# Substitutions in a minibinder against a bacterial tRNA-binding protein

The target, a bacterial tRNA-binding protein or one domain of it: MRVGTVLSADRNPIARKPAFVLKIDLGPSLGVRTSSAQLVARHDVADLVGRQVICVVNFPAKHVAGVRSEVLVLAATPSETEAVVIRPDQVVPNGVRIA

The starting binder, 89 residues long: DDDDDAWMLAVSPYPNGKGKLLIKIGSGPSVVFDENDEASIDALIDLIGKAMGFSKKDTKELKKAVKKKKAKSMFSIFNVADDFQEARQ

A model of the two together, with the target as the first chain:
């Protein structure tokens, strides 16, 4: 698992369930990766852009509602329809491994 | 129909959980995870192997790698899986 910073968040117009398409800076080694994540219930664009998140990397990319999602965002799920991203309490370098 | 898949790693507390977690990868099934329960560690590794498209043979090799590194936390298990996949490339 690696820390990344959200560079952009856009609604996925094709998704049947509300989702964001995220571009995430995972540092110089991993670069920018795409994630499709159902975060709309608890997050908006202003909240996500610039926020650090935790990503699972090196899984096969999956096509989700017309988007090639390359990484999985780690989220706490208080209900079936709500997801809240998990982040470091302090800013750390992008690409740092979670231990 | 399109699969309305959540390509996220979802974690929640297990009901009546004494440090147990419910873990879900994408739209896959949930597993109950306890870092002190070897059977639950194996269940999480099976879930990871399925999500990565591993054969049963490769999933067994991942279980051996997790055991060799003595990885028991959710984070350390995912880190071993990450290293395992990179070594296979």
């Amino acid at each position: 698992m690696r820390v990344g910073t959200v560079l952009s968040a856009d609604r996925n117009p094709i998704a049947r369930k509300p989702a964001f398409v995220l571009k995430i800076d995972l540092g110089p080694s991993l670069g920018v990766r795409t994630s499709s994540a159902q975060l709309v219930a608890r997050h908006d664009v202003a909240d996500l852009v610039g926020r650090q998140v935790i990503c699972v990397v090196n899984f096969p990319a999956k096509h989700v509602a017309g988007v090639r999602s390359e990484v999985l965002v780690l989220a706490a799920t208080p209900s079936e329809t709500e997801a809240v991203v998990i982040r470091p309490d302090q800013v750390v370098p992008n690409g740092v491994r979670i231990a | 129909d399109d699969d309305d898949d959540a390509w996220m790693l979802a974690v929640s507390p297990y009901p009546n959980g004494k440090g147990k977690l419910l873990i879900k990868i994408g739209s896959g099934p949930s597993v109950v995870f306890d870092e002190n329960d070897e059977a639950s560690i194996d269940a999480l590794i099976d879930l990871i192997g399925k999500a990565m498209g591993f054969s049963k043979k490769d999933t067994k090799e991942l279980k051996k790698a997790v055991k060799k590194k003595k990885a028991k936390s959710m984070f350390s298990i995912f880190n071993v899986a990450d290293d395992f996949q990179e070594a296979r490339q």

The binder's first strand pairs with the target's backbone at V73, A75 and T77, while the loop before it lies across target Q38, K62 and L72. Several nonpolar binder side chains surround target F59, and the binder's third helix meets target M1, V56, N58, R97 and I98.

Every structure here, and every gain, loss or lack of change in binding, is a computational estimate rather than a measurement. Each mutant carries one substitution and is compared with the baseline, the best design so far.

## L9P

Binder L9 rests against target V56 and L74 and forms backbone hydrogen bonds with V73 and A75. What does proline do in this strand?

Result: Predicted binding is much weaker. P9 still touches target V56 and L74, but its bond to V73 disappears, as does binder V11's bond to target T77. Proline has no backbone NH to donate, which probably disrupts the strand pairing.

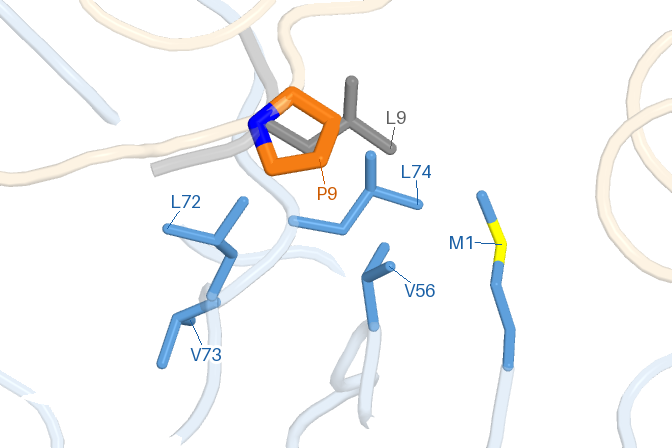
L9P beside target V56, V73 and L74, with the old side chain gray, the new one orange and the target's residues blue. Only one of the repeated predictions is pictured each time, with dashes for its possible hydrogen bonds; the text counts only contacts that most of the models share.

## D5E

Binder D5, in the opening loop, forms a salt bridge with target K62. Does a longer acid make a difference?

Result: Predicted binding is essentially unchanged. E5 keeps the salt bridge, suggesting that the loop and the flexible lysine accommodate either length.

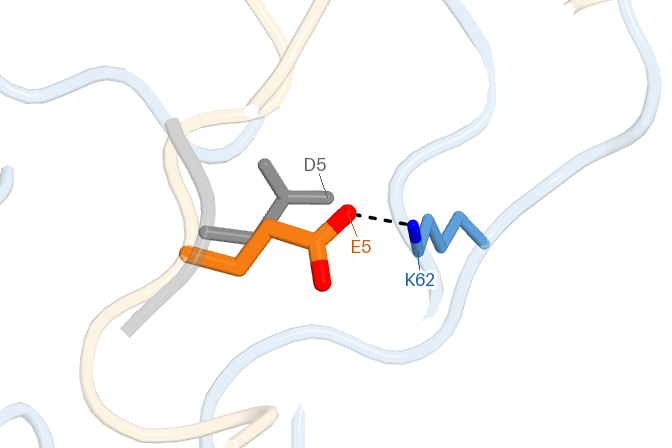
D5E with target K62.

## V11S

Binder V11, in the first strand, makes backbone hydrogen bonds with target A75 and T77. How does a small polar residue fare?

Result: The substitution is computed to be unfavorable. S11 holds the bond to target A75 but loses the one to T77. Serine favors strands less than the branched valine does, so the pairing may fray.

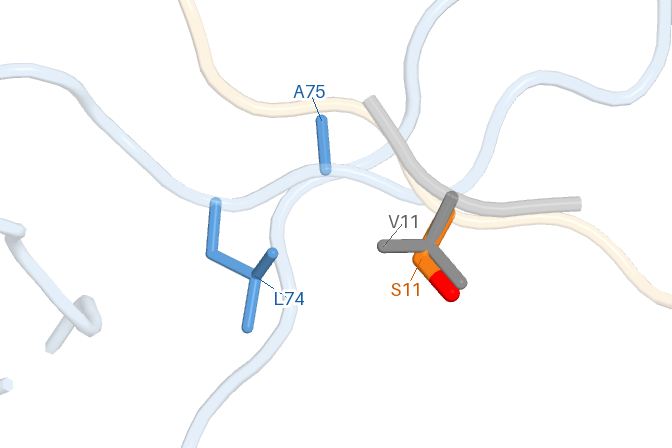
V11S near target L74 and A75.

## K68R

Binder K68, in the second helix, has no lasting contact with the target. What follows from exchanging one positive side chain for another?

Result: Predicted binding stays about the same. R68 makes no lasting contact either, as might be expected when charge is conserved away from the interface.

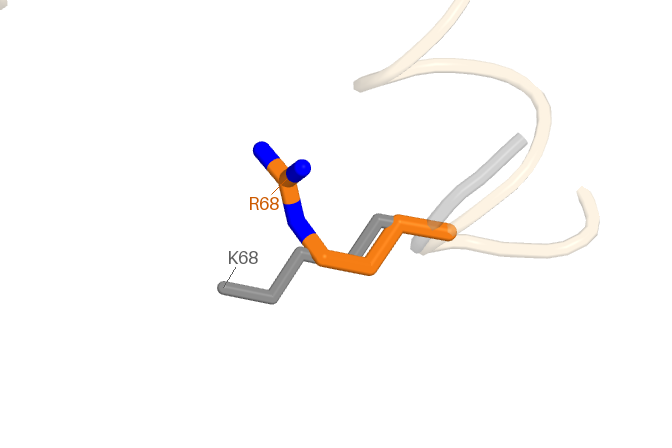
K68R, with no target residue near enough to be drawn.

## A10V

Binder A10, in the first strand, only grazes target A75 and T77. What does a larger, branched side chain do?

Result: The substitution is computed to be neutral. V10 settles against target T77, while binder M8 loses touch with target A83. There seems to be room for valine, but little to gain from it.

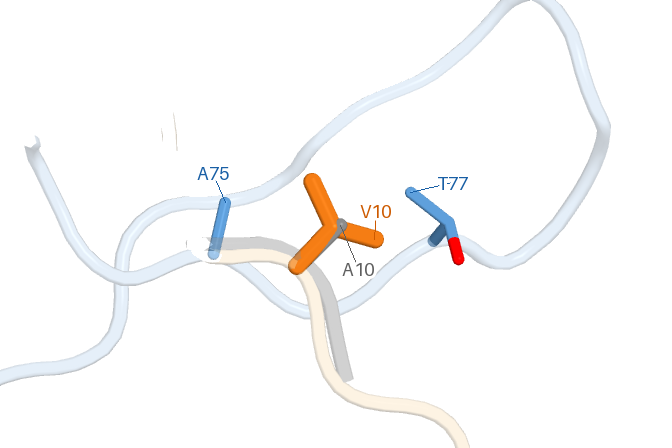
A10V beside target A75 and T77.

## D82L

Binder D82, in the third helix, hydrogen-bonds to target N58 and forms a salt bridge with R97. How does a nonpolar replacement compare?

Result: Predicted binding is reduced. L82 lies against target V56 and F59 and gives up the polar contacts, while binder F78 loses contact with target F59. Leucine may crowd its neighbor and cover polar target groups without offering them a partner.

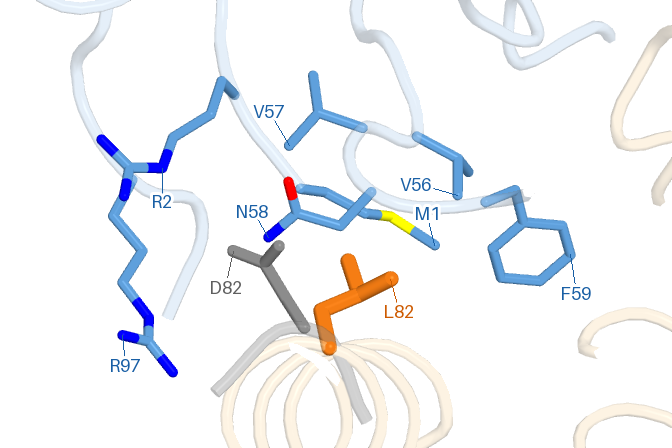
D82L among target V56, N58, F59 and R97.

## F78S

Binder F78, also in the third helix, nestles against target M1, V56 and F59. What happens when serine replaces the ring?

Result: This mutant has weaker predicted binding. S78 reaches only target M1, and the salt bridge from binder D82 to target R97 is lost. Removing the ring likely leaves a gap over a hydrophobic patch.

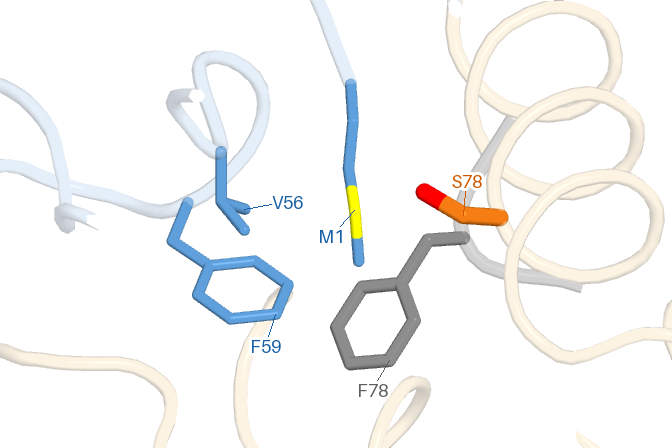
F78S with target M1, V56 and F59.

## Q85H

Binder Q85, farther along that helix, just brushes target N58. Does histidine change the picture?

Result: Predicted binding is effectively unchanged. H85 makes fuller contact with target N58, but binder D82 loses its salt bridge to target R97, so small gains and losses may cancel.

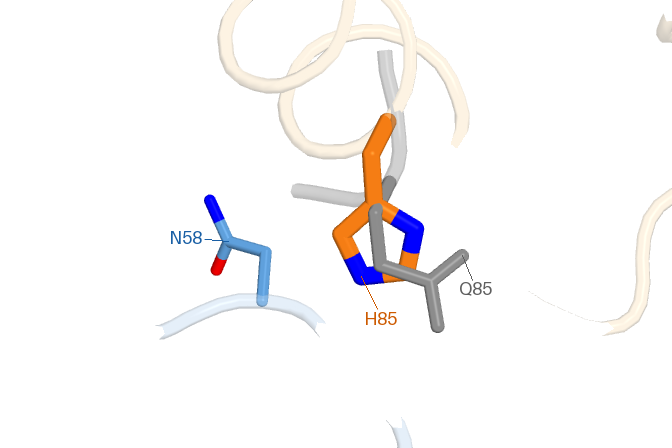
Q85H next to target N58.

## D4Y

Binder D4, in the opening loop, touches target R16 and K17. What is the effect of trading its charge for an aromatic ring?

Result: The computed effect is neutral. Y4 stays against target R16 but leaves K17. Despite the positive neighbors, an acid appears dispensable here.

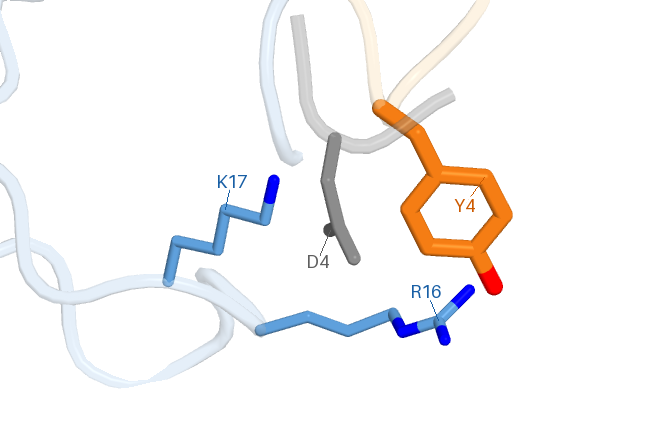
D4Y near target R16 and K17.

## D82G

The baseline still has binder D82, engaging target N58 and R97. What if the side chain is removed altogether?

Result: Predicted binding holds roughly steady. G82 hydrogen-bonds to target N58 through its backbone, and the salt bridge is gone. Aspartate's contacts thus seem to be worth little overall, and leucine's penalty more likely comes from its nonpolar bulk than from the missing charge.

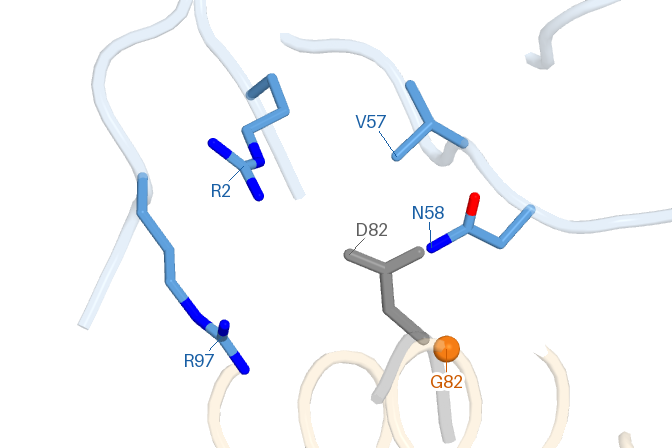
D82G with target V57, N58 and R97.

## A6V

Binder A6, in the opening loop, sits against target Q38. How does valine do in its place?

Result: There is no appreciable change in predicted binding. V6 only skims target Q38 and V64, so the added methyl groups apparently find no pocket to fill.

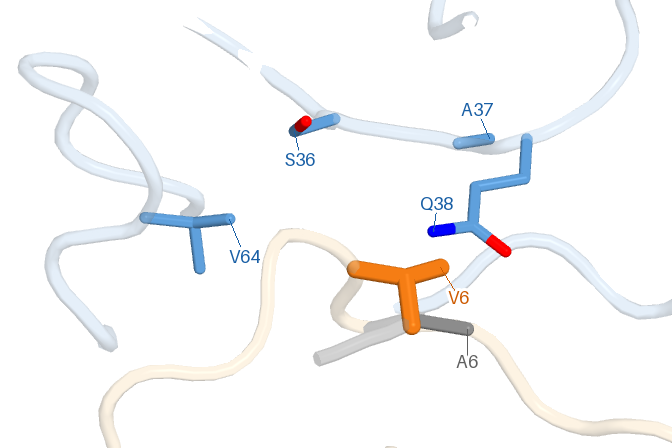
A6V near target Q38 and V64.

## D82E

Binder D82 pairs with target N58 and R97 through a short acidic side chain. What does one more methylene group do?

Result: Predicted binding is improved, and this mutant becomes the baseline. E82 gives up the salt bridge and instead hydrogen-bonds to the backbone of target M1 and V57, lies against V56 and V57, and bonds to N58 through its own backbone. The extra length probably lets the carboxylate reach backbone groups that aspartate misses and that leucine and glycine side chains cannot satisfy.

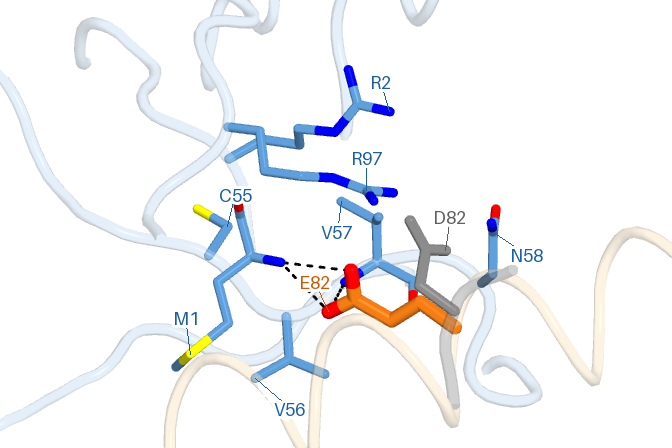
D82E among target M1, V56, V57, N58 and R97.

## V11F

In the new baseline, binder V11 still pairs with the backbone of target A75 and T77. How does a large aromatic residue fare?

Result: The substitution is computed to be strongly unfavorable. F11 keeps the pairing and adds contact with target A75, A76 and I86, but binder E82 loses its bond to target V57 and its contact with V56. The ring may force the binder to shift, though the contacts alone do not explain so large a drop.

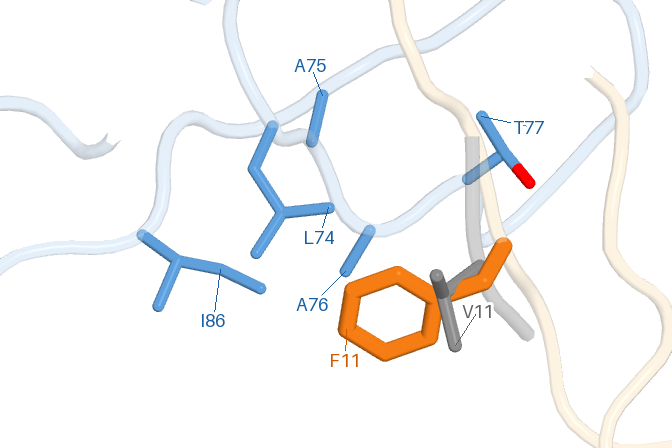
F11, from the V11F substitution, with target A75, A76, T77 and I86.

## F75L

Binder F75, in the third helix, touches target M1, L74 and I98. What does a smaller hydrophobic side chain do?

Result: Predicted binding is about the same. L75 no longer reaches target L74 but keeps M1 and I98, suggesting that this spot does not require an aromatic ring.

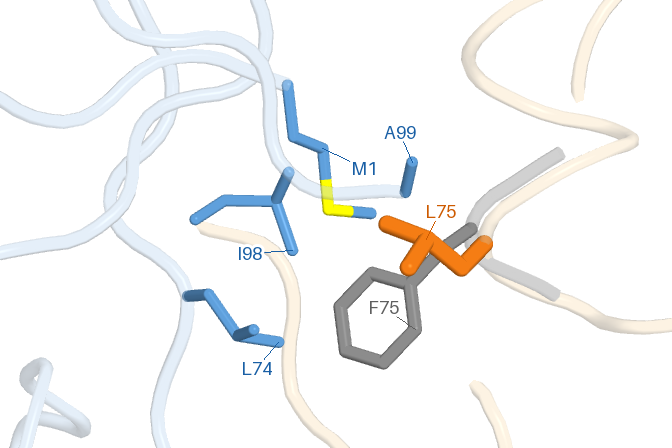
F75L beside target M1, L74 and I98.

## W7H

In the baseline, binder W7 in the opening loop lies against target K62, S69 and L72 and has a backbone hydrogen bond with S36. How does a smaller, more polar ring compare?

Result: Predicted binding is stronger, and H7 joins E82 in the baseline. Histidine loses the bond to target S36 but keeps the other contacts and adds a hydrogen bond to S69. Binder D3 also gains a salt bridge with target K17, and binder D4 a backbone bond to target K62. The compact ring may suit this partly polar surface and let the loop settle.

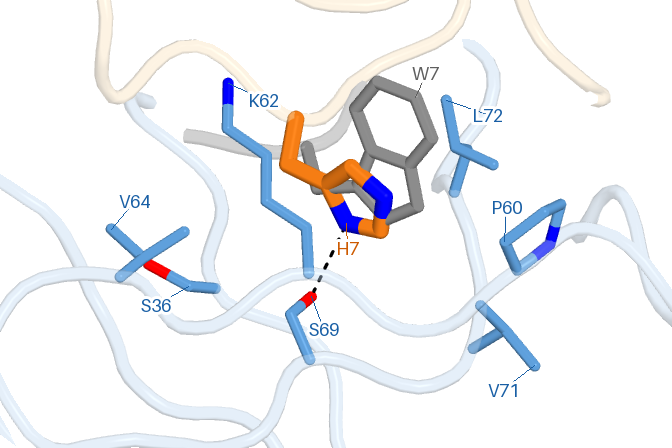
W7H with target S36, K62, S69 and L72.

## E82D

Binder E82 hydrogen-bonds to the backbone of target M1 and V57. With H7 now present, what does a return to aspartate do?

Result: Predicted binding is reduced. D82 regains its side-chain bond to target N58 and its salt bridge with R97, but loses the bonds to M1 and V57. This supports the inference that reaching the target's backbone is worth more than the salt bridge.

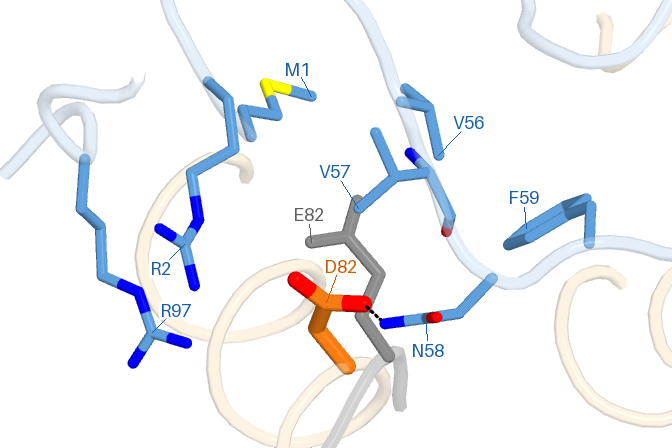
E82D among target M1, V57, N58 and R97.

## I25M

Binder I25, in the second strand, is one of the residues around target F59. How does unbranched methionine perform?

Result: The substitution is computed to be unfavorable. M25 still touches target F59, while binder D4 loses its backbone bond to target K62. The contacts offer little explanation, but a more flexible side chain may hold the pocket's shape less well.

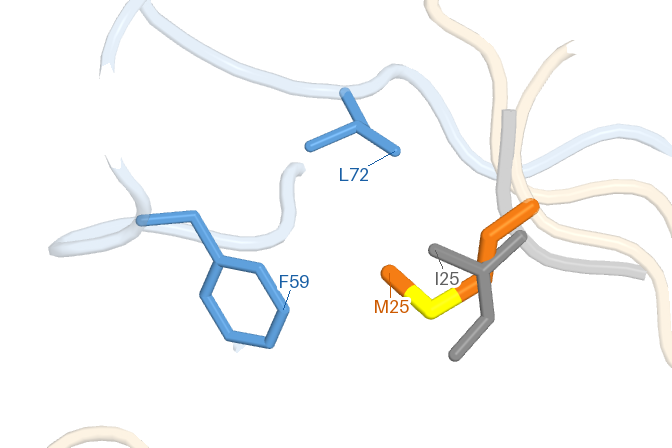
I25M near target F59 and L72.

## I48L

Binder I48, in the first helix, also borders target F59. Does moving the side chain's branch point matter?

Result: Predicted binding is weaker. L48 keeps contact with target F59, but the opening loop loses links to target K17, K62 and V64. The connection is unclear, though altered packing within the binder could be passed on to the loop.

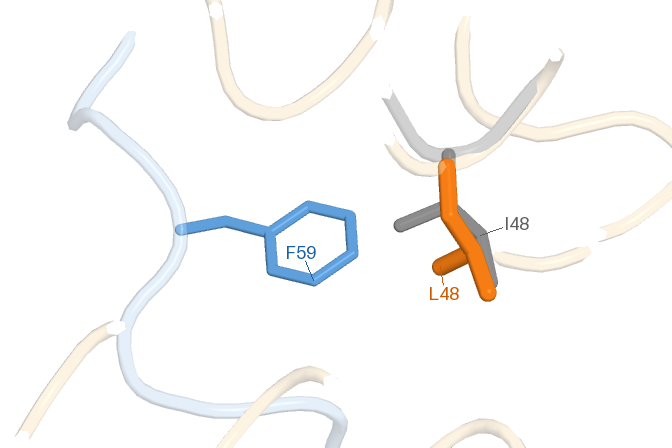
I48L next to target F59.

## What this target wants from a binder

The best design carries D82E and W7H: DDDDDAHMLAVSPYPNGKGKLLIKIGSGPSVVFDENDEASIDALIDLIGKAMGFSKKDTKELKKAVKKKKAKSMFSIFNVAEDFQEARQ

Its predicted binding is much stronger than that of the starting binder, and its interface is modelled with confidence.

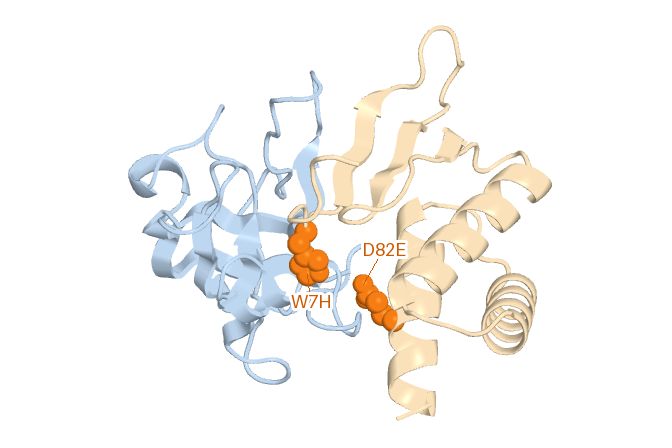
The whole final complex, with the target pale blue, the binder pale orange and the side chains that differ from the start as orange spheres.

The predictions favor a binder strand that pairs with the target's backbone from V73 to T77, with leucine at binder position 9 and valine at 11. They also favor a close hydrophobic fit around target F59, with binder I25 and I48 left as they are and F78 extending the cover to target M1 and V56. At binder position 75, either phenylalanine or leucine serves.

The computed gains come from polar side chains of suitable size: glutamate at binder position 82, long enough to reach the backbone of target M1 and V57, and histidine at 7, bonding to target S69. Binder positions 4, 5, 6, 10, 68 and 85 tolerate the substitutions tried.

The predictions argue against proline at binder position 9, serine or phenylalanine at 11, serine at 78 and leucine at 82, and against even the conservative I25M and I48L beside target F59.